A valine on an exposed strand, flanked by acidic residues, marks this site on a DUF2314 domain-containing protein from Variovorax paradoxus. The starting design, an 80-residue minibinder, was modelled with its third strand alongside that strand and its second helix against the neighboring surface.

Target sequence: MHFELDDGEALHEEAPETFYIPPREQRANLQPGQLAKLVFRIEHDETVDVERMWVIVEEVTATGYVGSLNSQPVSTDELQIGALVPFGPEHIIQIYDDE

Starting binder: QKLNLPDLNSKDLTVEEKAKAIAAELKRAGFKAKLKVVPERGKKVYVIEIFLDDKELAKEILNAIIPYLQDDMVIRVIRR

This is the structural model for those sequences.
């Protein structure tokens, strides 16, 4: 099993009237404990699955973030809640707002 | 075959209605597709399966559908 994150900025640029993402200022200034939604592209032997999942920001790095998976994938058991996920502002499609 | 999906995000559709519409458009455009419902942690997840061997066409189809993806929905390309 291998996964990649889709570039949410590229998805927005391709479909600006159908695919919206938060402003880059918001996506670039997350802090530990915040939740970000990413698009996972999961490759297995003869299948590719795409699903949207939440990660919790664990660490802010020089190039982005390391988060921990906070949604259980439907498509595989090989990726579990708590798995570490490196990502950047370009991968963020939604930021959780509990208000 | 070109998919015609642009108004799915502007309508007040349930996840099920949206998943059915995407699967129906795939079939109309000539792709082999199925919609499966998978129970997961007390909720329903809608899996749109597309049976397609062509890697480059699969990338094009995925890229066309991903903007309409939402929670409780999965796109799965199955190659042989």
């Amino acid at each position: 099993m291998h996964f990649e994150l889709d570039d949410g900025e590229a998805l927005h640029e391709e479909a600006p009237e159908t695919f919206y993402i938060p402003p880059r200022e918001q996506r670039a200034n997350l802090q530990p404990g915040q939740l970000a939604k990413l698009v996972f592209r999961i490759e297995h032997d003869e299948t590719v699955d795409v699903e949207r999942m939440w990660v919790i920001v664990e660490e802010v790095t020089a190039t982005g973030y390391v988060g921990s998976l906070n949604s259980q994938p439907v498509s595989t058991d090989e990726l579990q809640i708590g798995a570490l996920v490196p990502f950047g502002p370009e991968h963020i499609i939604q930021i959780y707002d509990d208000e | 075959q070109k998919l015609n999906l642009p108004d799915l995000n502007s309508k007040d559709l349930t996840v099920e209605e949206k998943a059915k519409a995407i699967a129906a458009e795939l079939k109309r455009a000539g792709f082999k597709a199925k919609l499966k419902v998978v129970p997961e942690r007390g909720k329903k997840v809608y899996v749109i399966e597309i049976f397609l061997d062509d890697k480059e066409l699969a990338k094009e189809i995925l890229n066309a559908i991903i903007p309409y993806l939402q929670d409780d929905m999965v796109i799965r390309v199955i190659r042989r």

All structures and binding outcomes here were computed, and none was measured. Each design was made from, and compared with, the best one so far, called the template.

## Design 1

The likely effect of R41H/V45I/R80Q, as modelled, was that binding became neither stronger nor weaker. Binder His41 still rested against target Gln72, and binder Ile45 against target Val74. The binder's Arg80 had only grazed target Glu46, so there was little to lose. The template stayed.

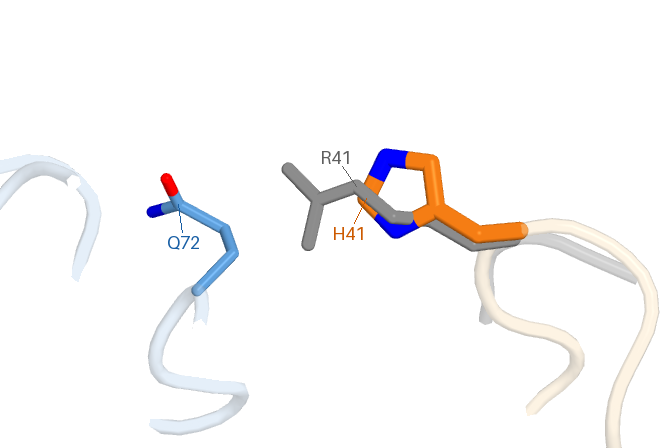
R41H beside target Gln72, with the old side chain gray, the new one orange and target residues blue. Only one of the repeated predictions is pictured each time, with dashes for its possible hydrogen bonds; some don't hold up in repeat predictions, and the text doesn't count them.

## Design 2

For E40R/I66V/V74I, the computed call was better. Binder Arg40 added a hydrogen bond to the backbone of target Pro73, while the binder's smaller Val66 and larger Ile74 kept their predecessors' partners. Binder Asp71, already paired with target Lys37, gained a salt bridge to target Arg52. No replacement could be credited alone, and all three entered the template.

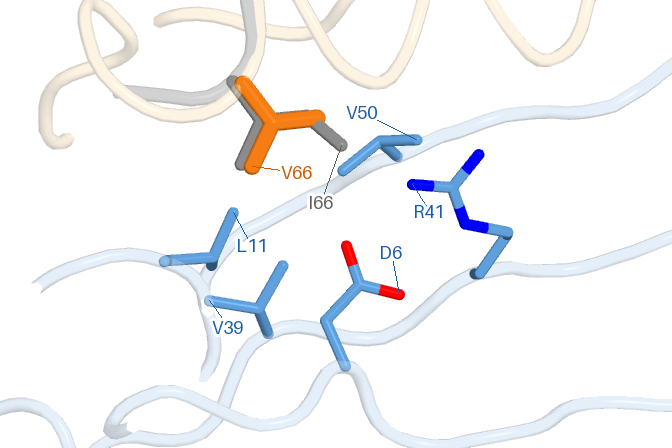
I66V among target Leu11, Val39, Arg41 and Val50.

## Design 3

R40E/I74V/R79K appeared inconsequential for predicted binding. Binder Glu40 lost the hydrogen bond to target Pro73, binder Val74 still touched target Glu51 and Val74, and binder Lys79 kept the backbone pairing with target Glu46. Two recent replacements could thus be reversed at little apparent cost, at least alongside R79K. The template was unchanged.

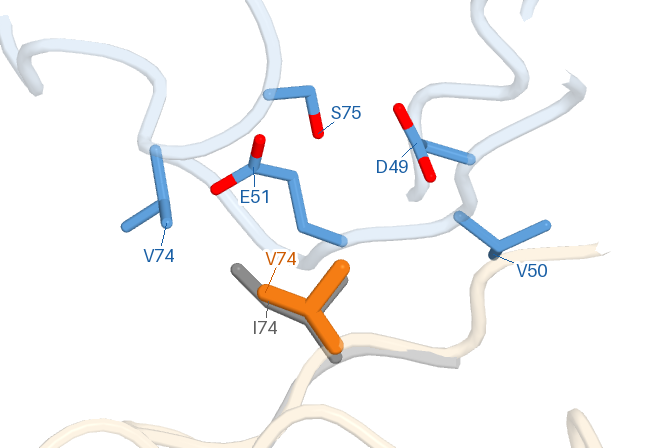
I74V near target Asp49, Glu51 and Val74.

## Design 4

Introduced into the template, V66P/V77F/R79K gave a severely compromised predicted affinity. The binder shifted: its Pro66 met target Thr18 and Arg52 instead of Leu11 and Val50, and its Leu62 left target Arg41 and Val48. Proline lacks the amide hydrogen that helices use, so it may have distorted this one, although bulky binder Phe77, now against target Val50, could also have contributed.

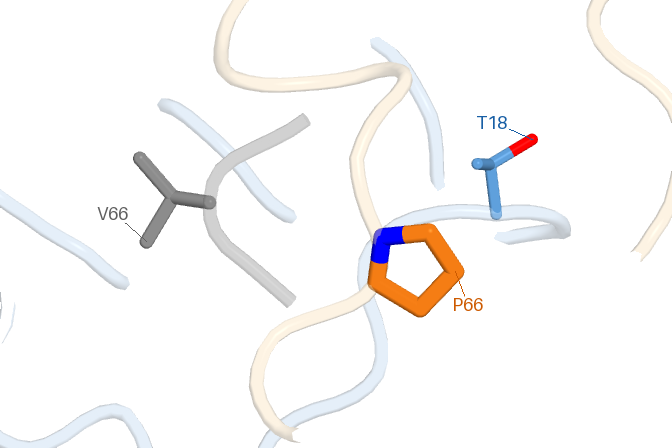
V66P and target Thr18, with the old binder laid onto the new pose.

## Design 5

V66A/L69F/D71T/I78L against the template: a large predicted advantage to the template. No reliable binding arrangement emerged, so only the old contacts offered clues. Binder Val66 and Leu69 had both covered target Val50, and threonine could not reproduce the salt bridges from binder Asp71 to target Lys37 and Arg52.

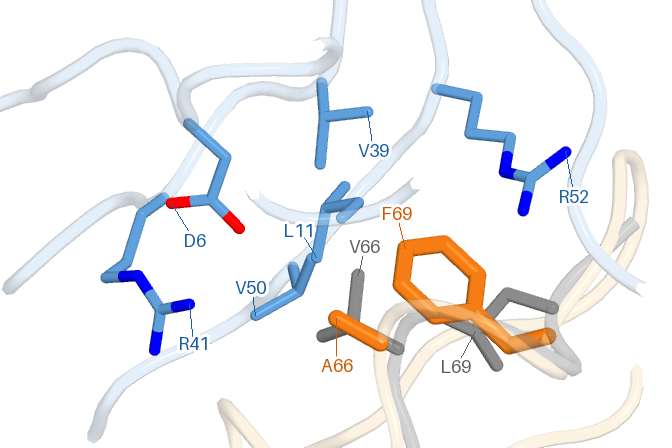
V66A and L69F with target Leu11, Val50 and Arg52.

## Design 6

As a variant of the template, V38L/P67M/V77M was predicted to bind about equally well. Of target Leu11, Ala15 and Phe19, which binder Pro67 had touched, Met67 retained only Phe19. Binder Met77 preserved the main-chain bond to target Val48, which needs no particular side chain, and binder Leu38 remained peripheral. None was carried forward.

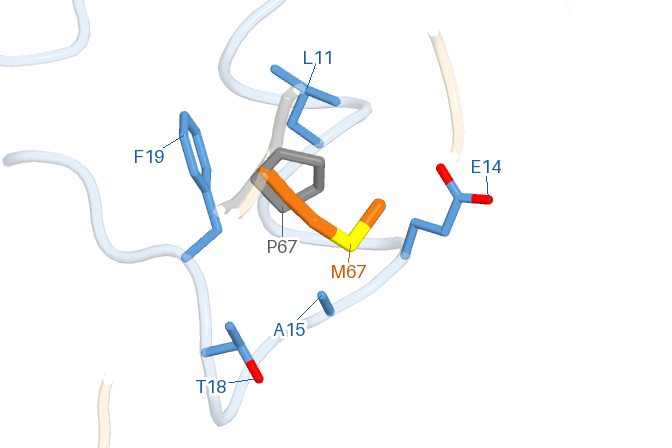
P67M facing target Leu11, Ala15 and Phe19.

## Design 7

The predicted effect of N63L/D71Q/R76V was much weaker binding. The complex could not be modelled with confidence. These replacements removed the binder groups that had hydrogen-bonded to target Arg41 (Asn63) and formed salt bridges with target Lys37 and Arg52 (Asp71) and target Asp49 (Arg76). Losing that polar complementarity was a plausible cause.

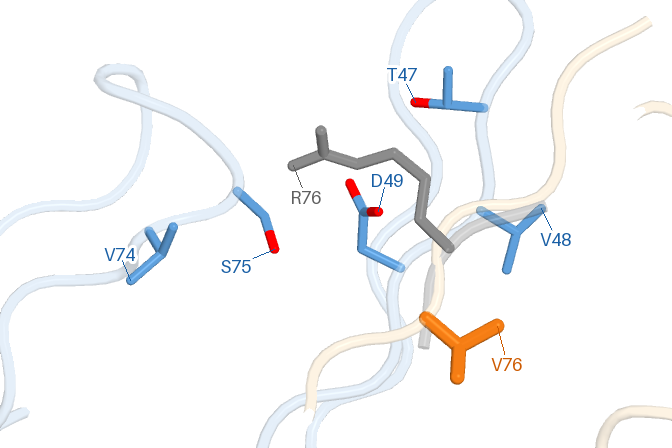
R76V near target Thr47 and Asp49, with the variant laid onto the earlier design's pose.

## Design 8

For A29V/L69M/I75L, the predicted call was better. Binder Met69 kept the contact with target Val50 and the backbone bond to target Arg52, and also lay against that arginine, perhaps because a flexible methionine fits along its aliphatic stem. Binder Leu75 behaved like the isoleucine, and binder Val29 made no lasting contact. The three together formed the new template.

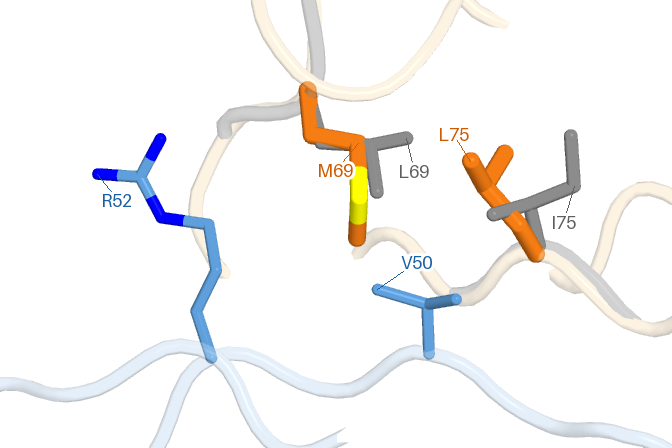
I75L and L69M beside target Val50 and Arg52.

## Design 9

R40E/N63E/L75I appeared detrimental to predicted binding. Binder Glu63 lost the hydrogen bond that asparagine had made to target Arg41 and, despite its complementary charge, formed no salt bridge. Binder Ile75 kept only its backbone pairing with target Val50, while binder Glu40 still touched target Val74. Since R40E had been tolerated earlier, the other replacements were likelier causes.

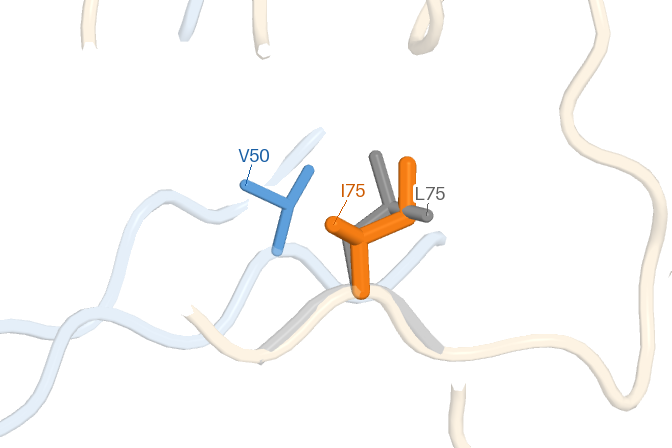
L75I next to target Val50.

## Design 10

Introduced into the template, L62Q/D71E/R76K/R79I sharply reduced the expected affinity. No dependable model of the complex resulted. Binder Leu62 had covered target Val48 and Val50, a hydrophobic patch ill suited to glutamine. D71E and R76K conserved charge but altered the reach and shape of the salt-bridging groups, which may also have mattered.

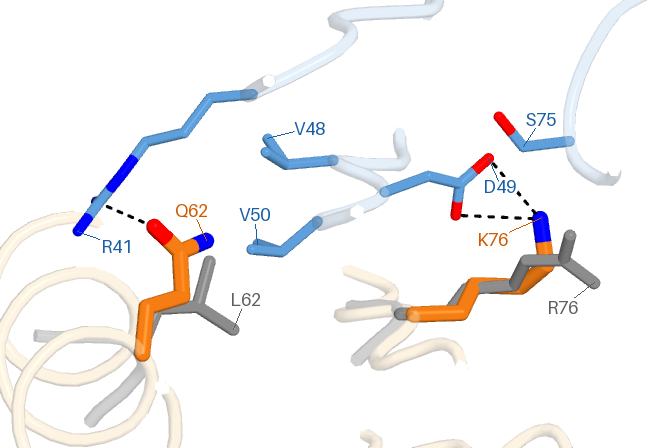
L62Q and R76K with target Val48, Asp49 and Val50.

## Design 11

R40Y/L62R/P67K/Q70E against the template: the prediction strongly favored the template. Binder Arg62 left target Val48 and brought a positive charge close to target Arg41, which lost its hydrogen bond to binder Asn63. That repulsion probably outweighed a new salt bridge from binder Lys67 to target Glu14. The binder's Tyr40 and Glu70 kept the old contacts.

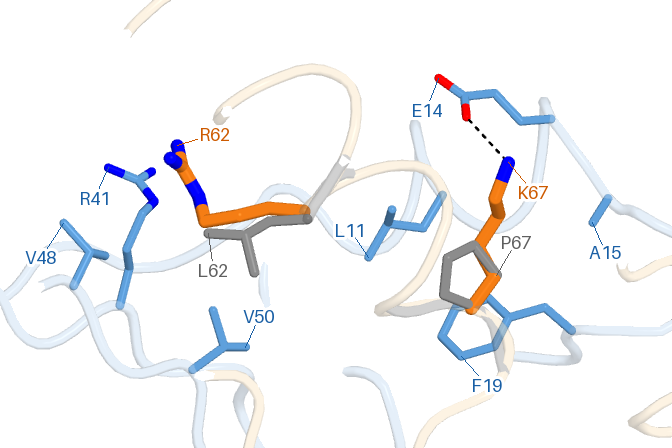
P67K and L62R near target Glu14, Phe19, Arg41 and Val50.

## Design 12

As a variant of the template, K11P/K55I/Q70P/L75I was predicted to be a far weaker binder. The contacts explained little: binder positions 11 and 55 stayed off the target, and binder Ile75 retained its backbone bond to target Val50. Binder Pro70 may have constrained the loop, since neighboring Met69 no longer lay against target Arg52.

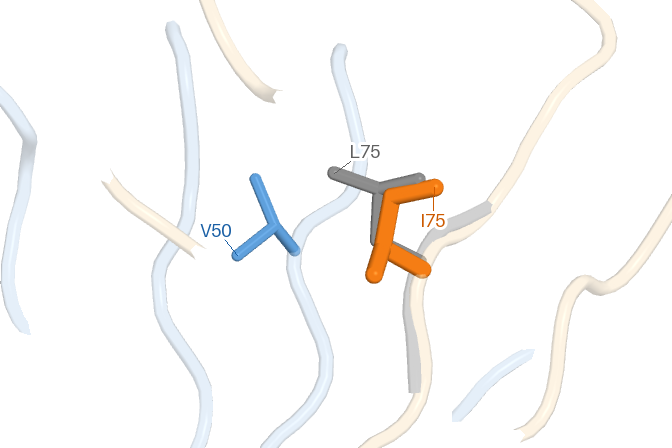
L75I beside target Val50.

## Design 13

The predicted effect of S10D/I61L/L75I/V77T was stronger binding. Binder Asp10 and Leu61 made no persistent target contact, while binder Ile75 and Thr77 maintained the backbone pairing with target Val50 and Val48. Binder Asp7 and Leu8 gained hydrogen bonds to target Thr18, suggesting that the nearby Asp10 had helped settle their loop. All four were carried forward, including L75I, which evidently had not dictated the earlier losses on its own.

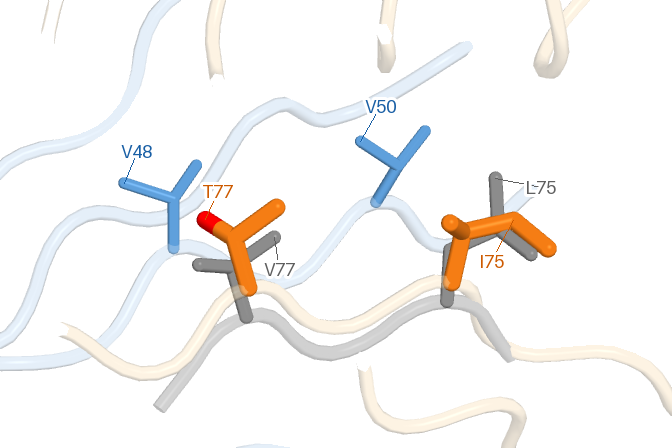
L75I and V77T opposite target Val48 and Val50.

## Design 14

For A64G/R76E/R79T, the computed call was far worse. The binder found no convincing placement. Its Arg76 had formed a salt bridge with target Asp49, so glutamate would put like charges together. Glycine at binder position 64 could also have loosened the helix.

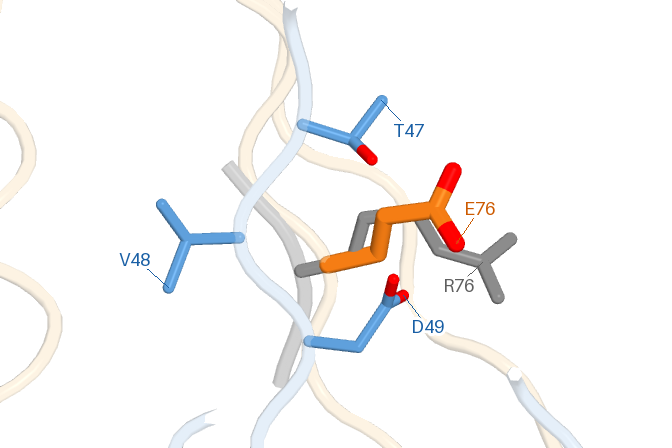
R76E with target Thr47, Val48 and Asp49.

## Design 15

R40E/Y68W/M69L/R79A appeared to weaken modelled binding. Binder Trp68 touched target Thr18 but no longer Ala15, and binder Asp7 and Leu8 lost their hydrogen bonds to that threonine, possibly crowded by the larger ring. Binder Ala79 gave up a hydrogen bond to the backbone of target Asp45. The binder's Glu40 and Leu69 retained the previous partners.

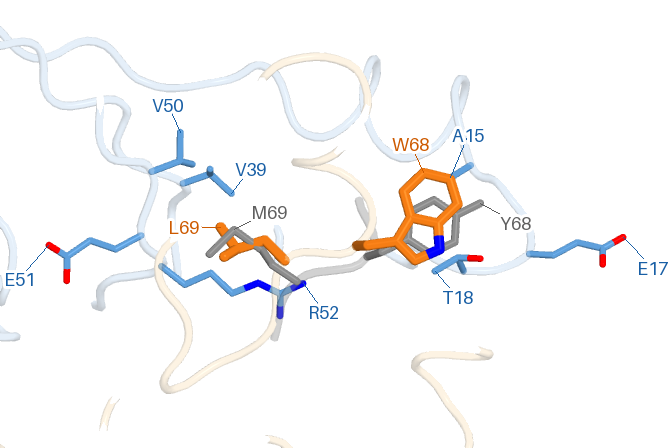
M69L and Y68W near target Ala15, Thr18, Val50 and Arg52.

## Design 16

Introduced into the template, N9H/R40P/P67N/D71Y gave a greatly diminished predicted affinity. No trustworthy complex was obtained. Tyrosine removed the charge of binder Asp71, polar asparagine replaced binder Pro67 against target Leu11, Ala15 and Phe19, and proline entered the binder's first strand. Any of these could have contributed.

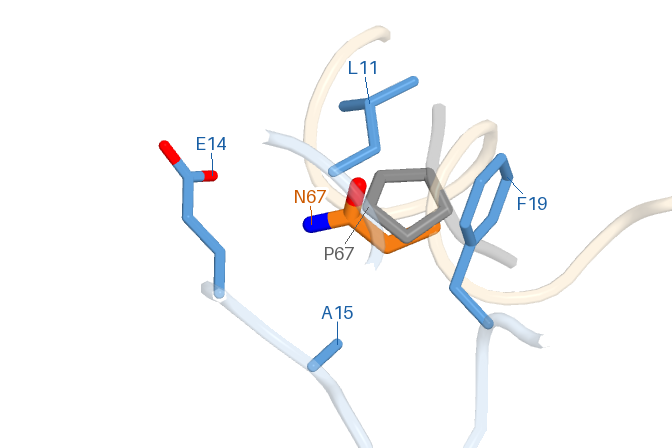
P67N facing target Leu11, Glu14, Ala15 and Phe19.

## Design 17

N9A/K59Q/P67Y/D71E against the template: a wide predicted margin for the template. Binder Tyr67 lay against target Thr18, Phe19 and Tyr20, away from Leu11 and Ala15, suggesting that its ring did not fit the proline's place. Binder Glu71 made no salt bridge, and binder residues 7 to 9 lost their hydrogen bonds to target Thr18. A new bond from binder Gln59 to target Arg41 did not compensate.

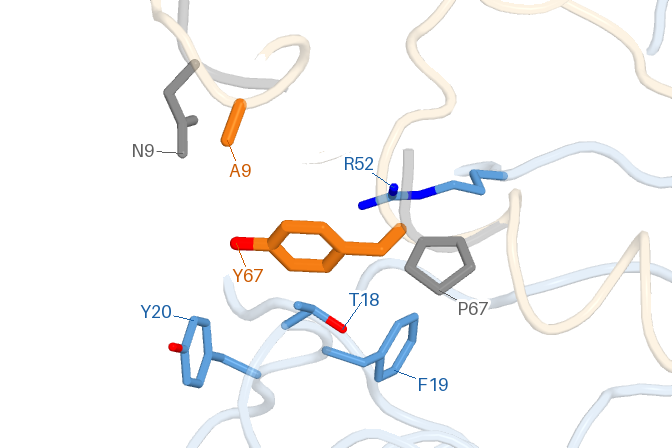
P67Y and N9A with target Thr18, Phe19, Tyr20 and Arg52, the old binder laid onto the new pose.

## Design 18

As a variant of the template, L8F/N9D/K55R/R76F was expected to bind much more weakly. Binder Phe76 lost the salt bridge to target Asp49 and paired its backbone with target Val50, suggesting a slipped strand register. Binder Phe8 and Asp9 no longer held target Thr18. A new salt bridge between binder Arg55 and target Glu43 was apparently insufficient.

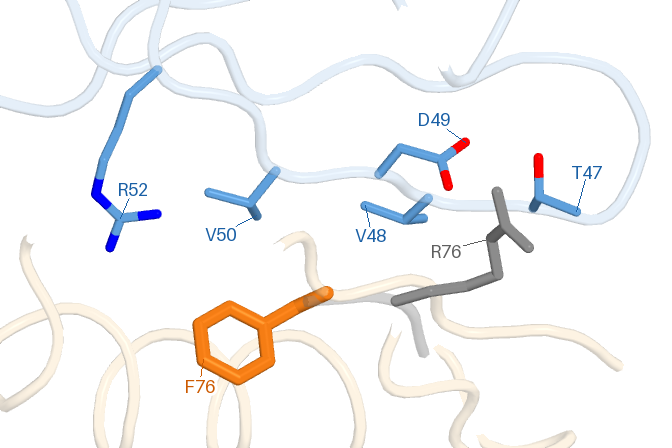
R76F along target Thr47, Asp49, Val50 and Arg52.

## What the predictions favor

Design 13 was the best overall, with a confidently modelled interface and far better predicted binding than the start. It carried S10D/A29V/E40R/I61L/I66V/L69M/V74I/V77T.

Final binder: QKLNLPDLNDKDLTVEEKAKAIAAELKRVGFKAKLKVVPRRGKKVYVIEIFLDDKELAKELLNAIVPYMQDDMIIRTIRR

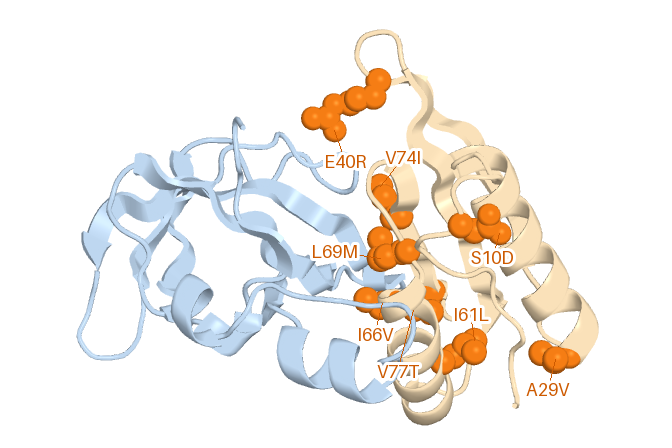
The final complex, with the target pale blue, the binder pale orange and side chains that differ from the start as orange spheres.

The predictions favored a binder strand whose positions 75, 77 and 79 paired with the backbone of target Val50, Val48 and Glu46, with some freedom in their side chains. Charge partners flanked this pairing: binder Arg76 for target Asp49, and binder Asp71 for target Lys37 and Arg52. Every design that changed either was predicted far worse, even with charge conserved, though other replacements always came along.

Aliphatic side chains at binder positions 62, 66 and 69 suited the surface around target Val50, and compact binder Pro67 suited target Leu11, Ala15 and Phe19, with methionine tolerated. Binder Asn63 supplied a hydrogen bond to target Arg41, while binder residues 7 to 9 and Tyr68 held target Thr18.

The models argued against like charges near target Arg41 or Asp49, polar side chains at binder position 62, new prolines at 66 or 70, and larger rings at 67 or 68. New salt bridges elsewhere did not rescue designs that disturbed these central contacts.